The binder covered a mixed surface of helices, strands and loops, where aromatic and aliphatic side chains lay among lysines and arginines. This surface belonged to a type I restriction modification DNA specificity domain-containing protein from Bacillota.

Target sequence: MKMIKLCDLASYINGYAFKPEDRGDVGLPIIRIQDLTGNAHDLGFYNGEYPPKIEINNGDVLISWSASLGVYVWNRGKALLNQHIFKVVFDKEHIDKNYFVYALMCKLSEMKTKNSWCNYETYYKKRL

Starting minibinder: EKRNYKLTVDLPGGLTAPVDVDVDRTRESDGGIHFAFSVKYNGKSMDFSFTNYDDDDDYPFDFDDDDNLIEKAVKKNQLFIAFLVYLMI

The 89-residue binder met the target mainly through strand 1, strand 4 and its helix, and served as the first running best. All structures and changes in binding were computed, not measured in a laboratory. Mutations always refer to the binder.

## Trial 1: Strand 1 and the helix

L11F, L79N, F80S and L87A together gave a design expected to be a weaker binder than the start. In the binder's helix, Asn79 lost target Met111 and Trp117, Ser80 gave up target Phe86 while gaining hydrogen bonds, and Ala87 no longer reached target Tyr12. Binder position 11 stayed peripheral. Lost hydrophobic contact was a plausible cause, though no mutation was isolated.

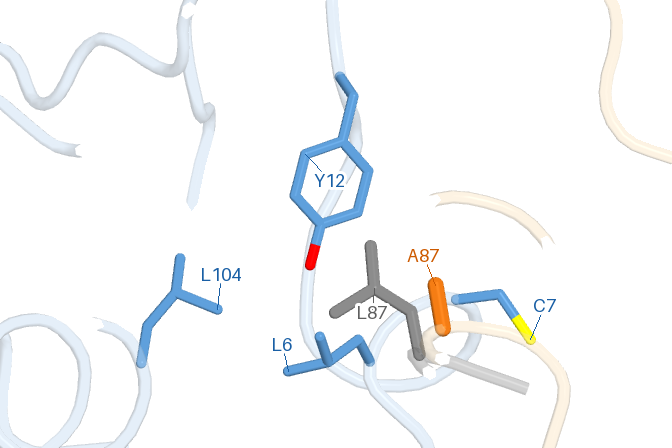
L87A, with the old side chain in gray, the new one in orange, and target Leu6, Cys7, Tyr12 and Leu104 in blue. Each close-up shows one of several predicted models, with close polar atoms joined by dashes; the text goes by what most predictions agree on, which may be fewer bonds.

## Trial 2: Positions 6, 11, 83 and 87

With K6E, L11F, F83S and L87E, the design was expected to be a weaker binder. Binder Phe83 had filled a hydrophobic patch of target Ile63, Leu69, Leu104, Leu108 and Met111, of which serine reached only Met111. Binder Glu87 lost target Tyr12 but formed a salt bridge with target Lys107. The pose shifted, strand 1 lost backbone hydrogen bonds, and its Phe11 found no lasting partner. The salt bridge apparently could not offset these losses.

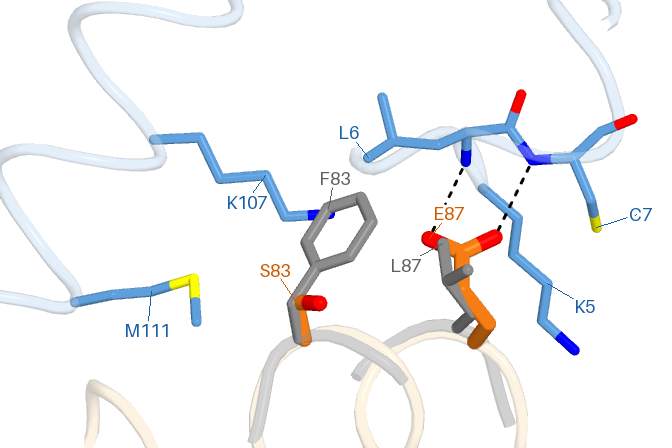
L87E and F83S near target Lys5, Leu6, Lys107 and Met111, with the old binder overlaid on the new pose.

## Trial 3: Position 88

M88F alone was expected to make a weaker binder. Both side chains at this helix position touched target Cys7, but the pose moved, and binder Tyr5 and Leu7 left target Tyr120. The rigid ring may have been harder to accommodate than flexible methionine.

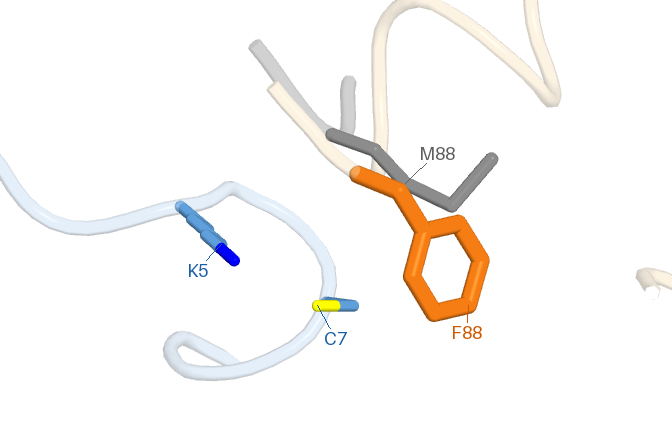
M88F beside target Lys5 and Cys7.

## Trial 4: Position 2

K2V was expected to leave binding about the same and was not kept. On strand 1, lysine had only grazed target Lys125 and Lys126. Valine made a backbone hydrogen bond with target Lys126 and touched target Leu128, so added contacts did not guarantee a better prediction.

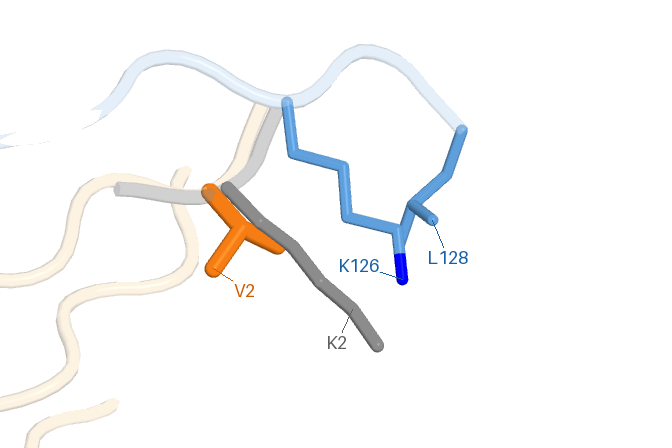
K2V beside target Lys126 and Leu128.

## Trial 5: Strands 1 and 4

K2R, L7F and F48Q produced what was expected to be a weaker binder. Binder Arg2 remained marginal, and Phe7 kept the contact with target Tyr120. Binder Gln48 still lay against target Trp65 and Phe86 and added a hydrogen bond to target Asn14. A polar amide probably suited those aromatic neighbours less than phenylalanine had, although strand 1 also lost backbone pairing.

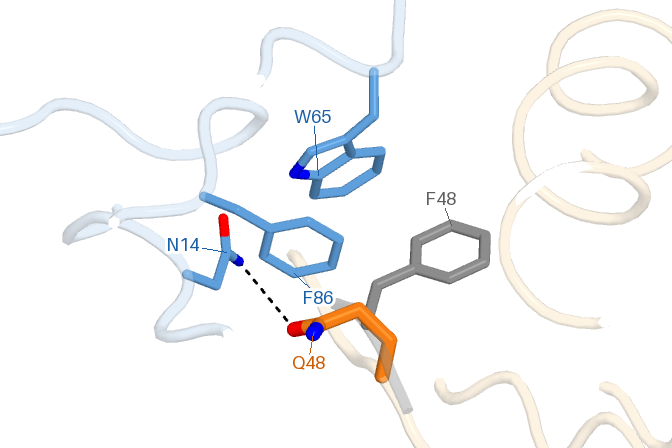
F48Q among target Asn14, Trp65 and Phe86.

## Trial 6: Positions 4, 48 and 56

The variant carrying N4G, F48S and D56N was also expected to be a weaker binder. Binder Gly4 lost the backbone hydrogen bond to target Tyr124, and the small Ser48 scarcely reached target Trp65 and Phe86. In a binder loop, Asn56 gained a hydrogen bond to the backbone of target Phe18. A floppier strand or an uncovered aromatic patch could have explained the result.

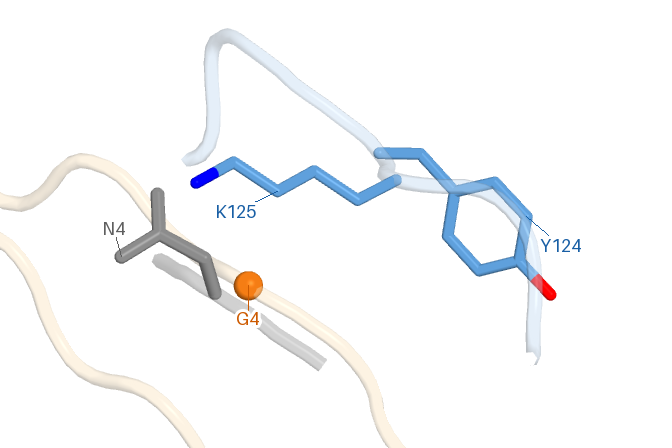
N4G beside target Tyr124 and Lys125.

## Trial 7: Positions 16, 53 and 80

Combining T16E, Y53F and F80L gave a design expected to be a stronger binder, and it replaced the start as the running best. The binder's loop residue Phe53 kept target Lys19 and exchanged target Pro20 for Ala17 and Phe18. Binder Leu80 retained target Trp65 but lost Phe86, while Glu16, on binder strand 2, had no stable contact. Binder Pro12 also settled against target Glu110 and Met111. The fit may have improved, but no single mutation could be credited.

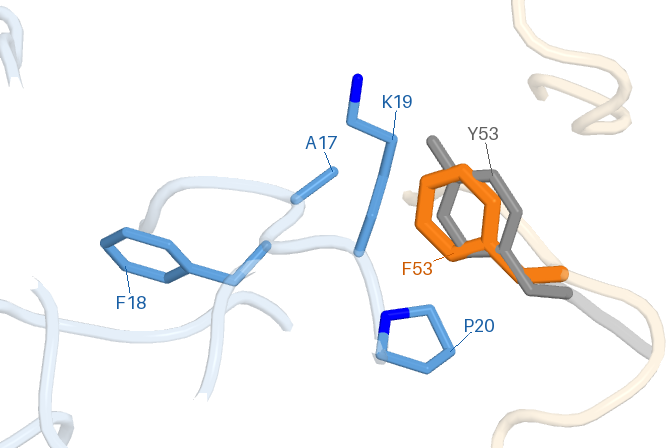
Y53F beside target Ala17, Phe18, Lys19 and Pro20.

## Trial 8: Position 58

After D58E, the design was expected to bind about as well as the running best, which stayed in place. Neither acid made a lasting target contact from this loop, so extra length with the same charge probably mattered little.

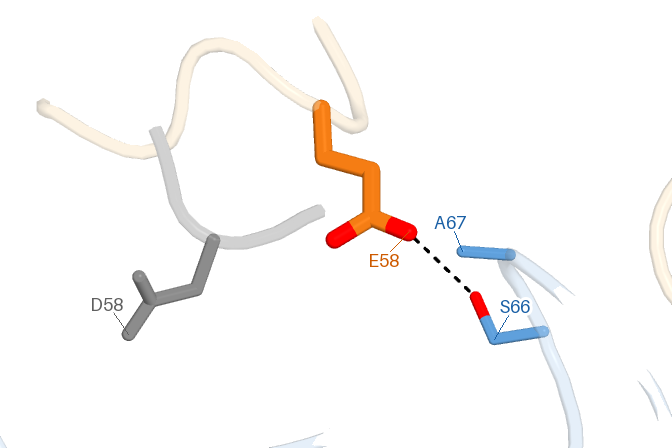
D58E with target Ser66 and Ala67, the old binder superimposed on the new pose.

## Trial 9: Position 79

L79E was expected to make a stronger binder and was carried forward. In the helix, leucine had touched target Leu69 and Met111, whereas glutamate touched target Leu69 and Trp117. Glutamate's methylene groups can rest on nonpolar surfaces, and its charge may have suited the lysine-rich site. No salt bridge appeared, however, so the contacts alone did not explain the gain.

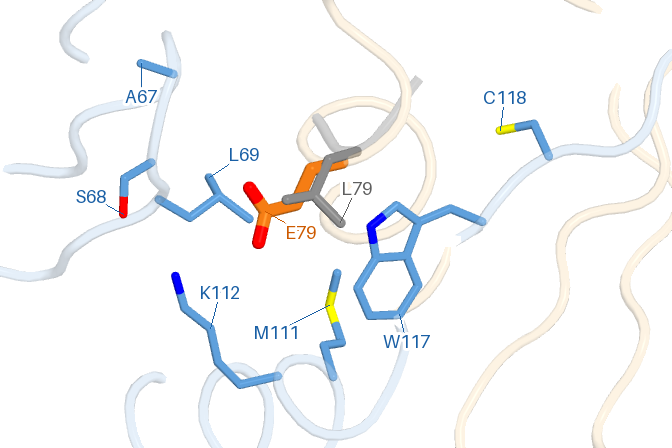
L79E near target Leu69, Met111, Lys112 and Trp117.

## Trial 10: Position 6

K6N was expected to give neither a stronger nor a weaker binder and was set aside. This strand 1 position exchanged a backbone hydrogen bond with target Thr122 and contact with target Tyr124 for contact with target Tyr123, apparently an even trade.

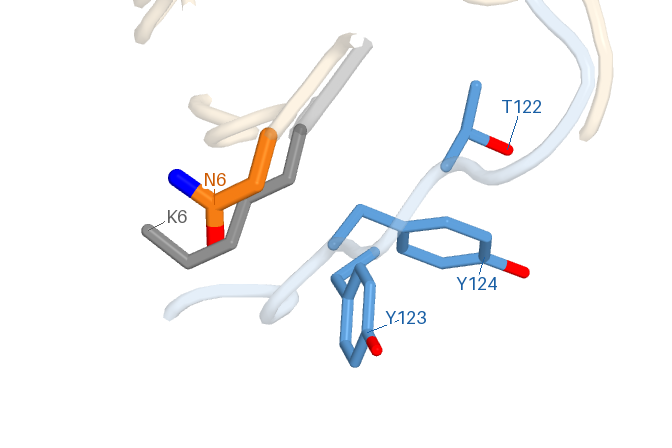
K6N beside target Thr122, Tyr123 and Tyr124.

## Trial 11: Strand 2 and the loops

With R25E, R27E, F53Y and N68D, the design was expected to be a stronger binder and became the running best. Binder Asp68 formed a salt bridge with target Lys126, and the unchanged binder Asp58 gained one with target Arg32. Binder Tyr53, restored to its starting identity, kept target Lys19 but not Pro20. Binder Glu25 and Glu27 made no persistent contact, yet they made the binder much more negative, which may have favored a basic surface from a distance. These contributions were not separated.

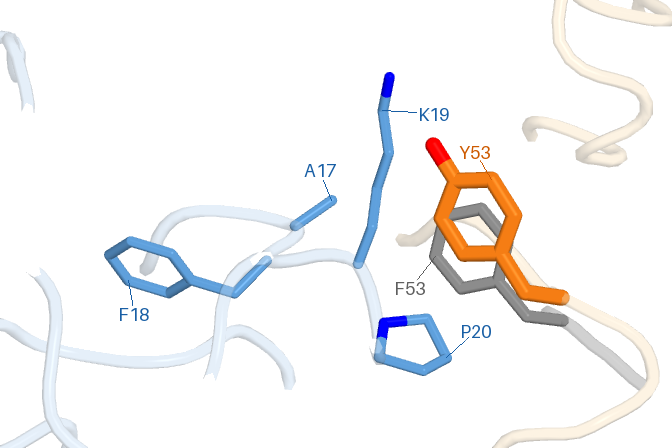
F53Y near target Ala17, Phe18, Lys19 and Pro20.

## Trial 12: Positions 10, 58 and 83

D10R, D58Y and F83I were together expected to yield a weaker binder. Binder Asp58 had formed salt bridges with target Arg23 and Arg32 and a hydrogen bond with target Gln34; tyrosine merely leaned on Arg32. Binder Ile83 no longer reached target Ile63 or Lys107, and binder Arg10 traded target Asn119 for backbone pairing with target Trp117. Poorer charge matching and a less filled hydrophobic patch were both plausible causes.

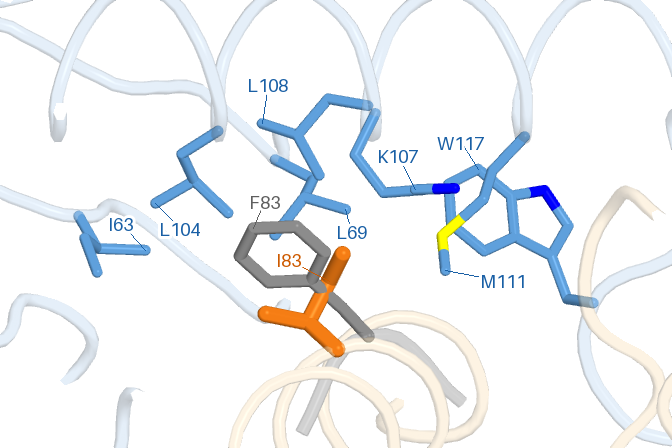
F83I among target Ile63, Leu69, Lys107, Leu108 and Met111.

## Trial 13: Positions 10, 50 and 80

The design with D10K, F50R and L80E was expected to be a much weaker binder. On strand 4, binder Phe50 had rested against target Trp65 and His84. Arginine left Trp65 and hydrogen-bonded to target Asn14 and Gln83. Binder Glu80 put a charge beside target Trp65 while bonding to target Ser66, and binder Lys10 hardly reached target Asn119. Binder Phe48 lost Trp65 too. The new hydrogen bonds probably could not repay the cost of placing charges on an aromatic surface.

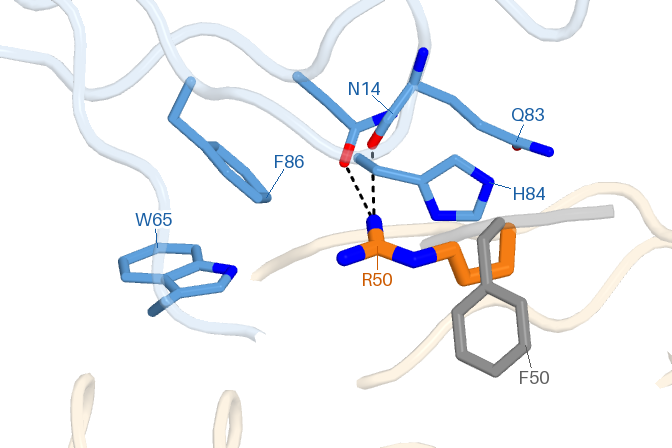
F50R among target Asn14, Trp65, Gln83, His84 and Phe86.

## Trial 14: Position 86

Y86F, which removed only a hydroxyl group, was expected to give a weaker binder. The ring on the binder's helix still lay against target Lys107 and Met111, but the hydrogen bonds to target Glu110 and Lys107 disappeared. This suggested that the hydroxyl's bond to Glu110 mattered, although contacts elsewhere also rearranged.

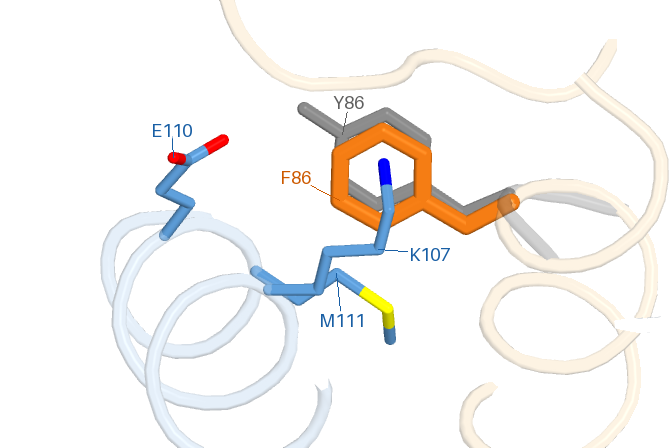
Y86F beside target Lys107, Glu110 and Met111.

## Trial 15: Positions 3, 59 and 68

R3K, Y59W and D68E left expected binding roughly unchanged and were not adopted. Binder position 59 lost target His84, and binder positions 3 and 68 both lost target Lys126. Relief of the like-charge contact at position 3 may have balanced the lost salt bridge, or these contacts may simply have contributed little.

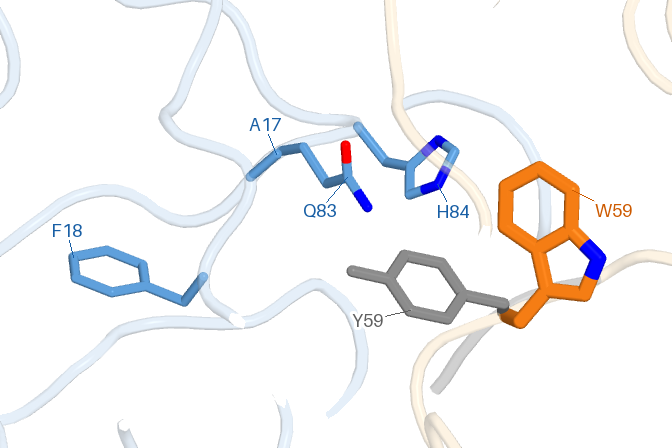
Y59W with target Ala17, Phe18, Gln83 and His84.

## Trial 16: Positions 8, 10 and 56

With T8I, D10L and D56E, the design was expected to be a comparable binder, so the running best stood. Binder Ile8 had no stable partner, and binder Leu10 lost the hydrogen bond to target Asn119. Binder Glu56 gained a salt bridge with target Arg23, perhaps in compensation.

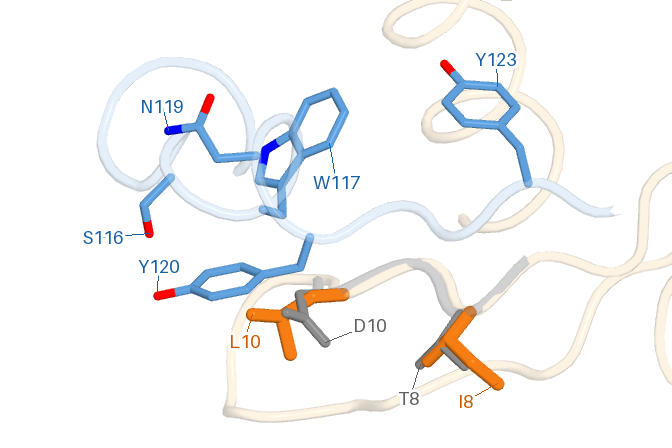
D10L and T8I near target Trp117, Asn119, Tyr120 and Tyr123.

## The design and its target

The overall best came from trial 11 and was expected to be a much stronger binder than the start. It carried T16E, R25E, R27E, N68D, L79E and F80L.

Final sequence: EKRNYKLTVDLPGGLEAPVDVDVDETEESDGGIHFAFSVKYNGKSMDFSFTNYDDDDDYPFDFDDDDDLIEKAVKKNQELIAFLVYLMI

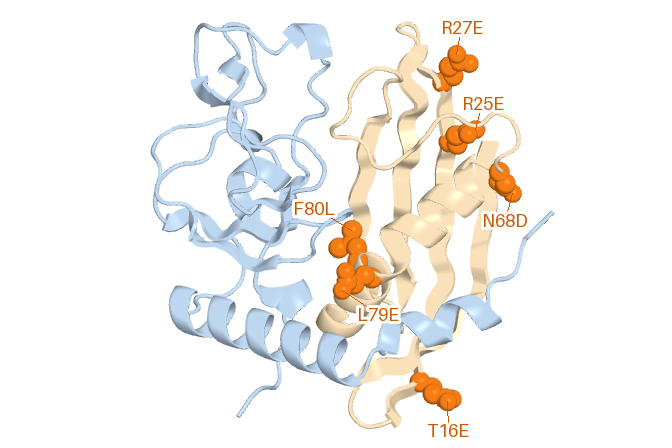
The final complex, with the target in pale blue, the binder in pale orange and side chains that differ from the start as orange spheres.

The predictions favored a binder with a large nonpolar centre: aromatic Phe48 and Phe50 against target Trp65, His84 and Phe86, a hydrophobic residue at 80, Phe83 on the patch around target Ile63 and Leu108, and Leu87 against target Leu6 and Tyr12. These preferences were inferred from combined mutations. Single mutations spoke more directly, favoring glutamate over leucine at binder position 79, tyrosine over phenylalanine at 86, and methionine over phenylalanine at 88.

Around that centre, the predictions favored an acidic binder, with Asp58 facing target Arg23 and Arg32, and tolerated several substitutions in strand 1 and the loops. They argued against shrinking the central side chains or making them polar or charged, even when that offered a new hydrogen bond or salt bridge.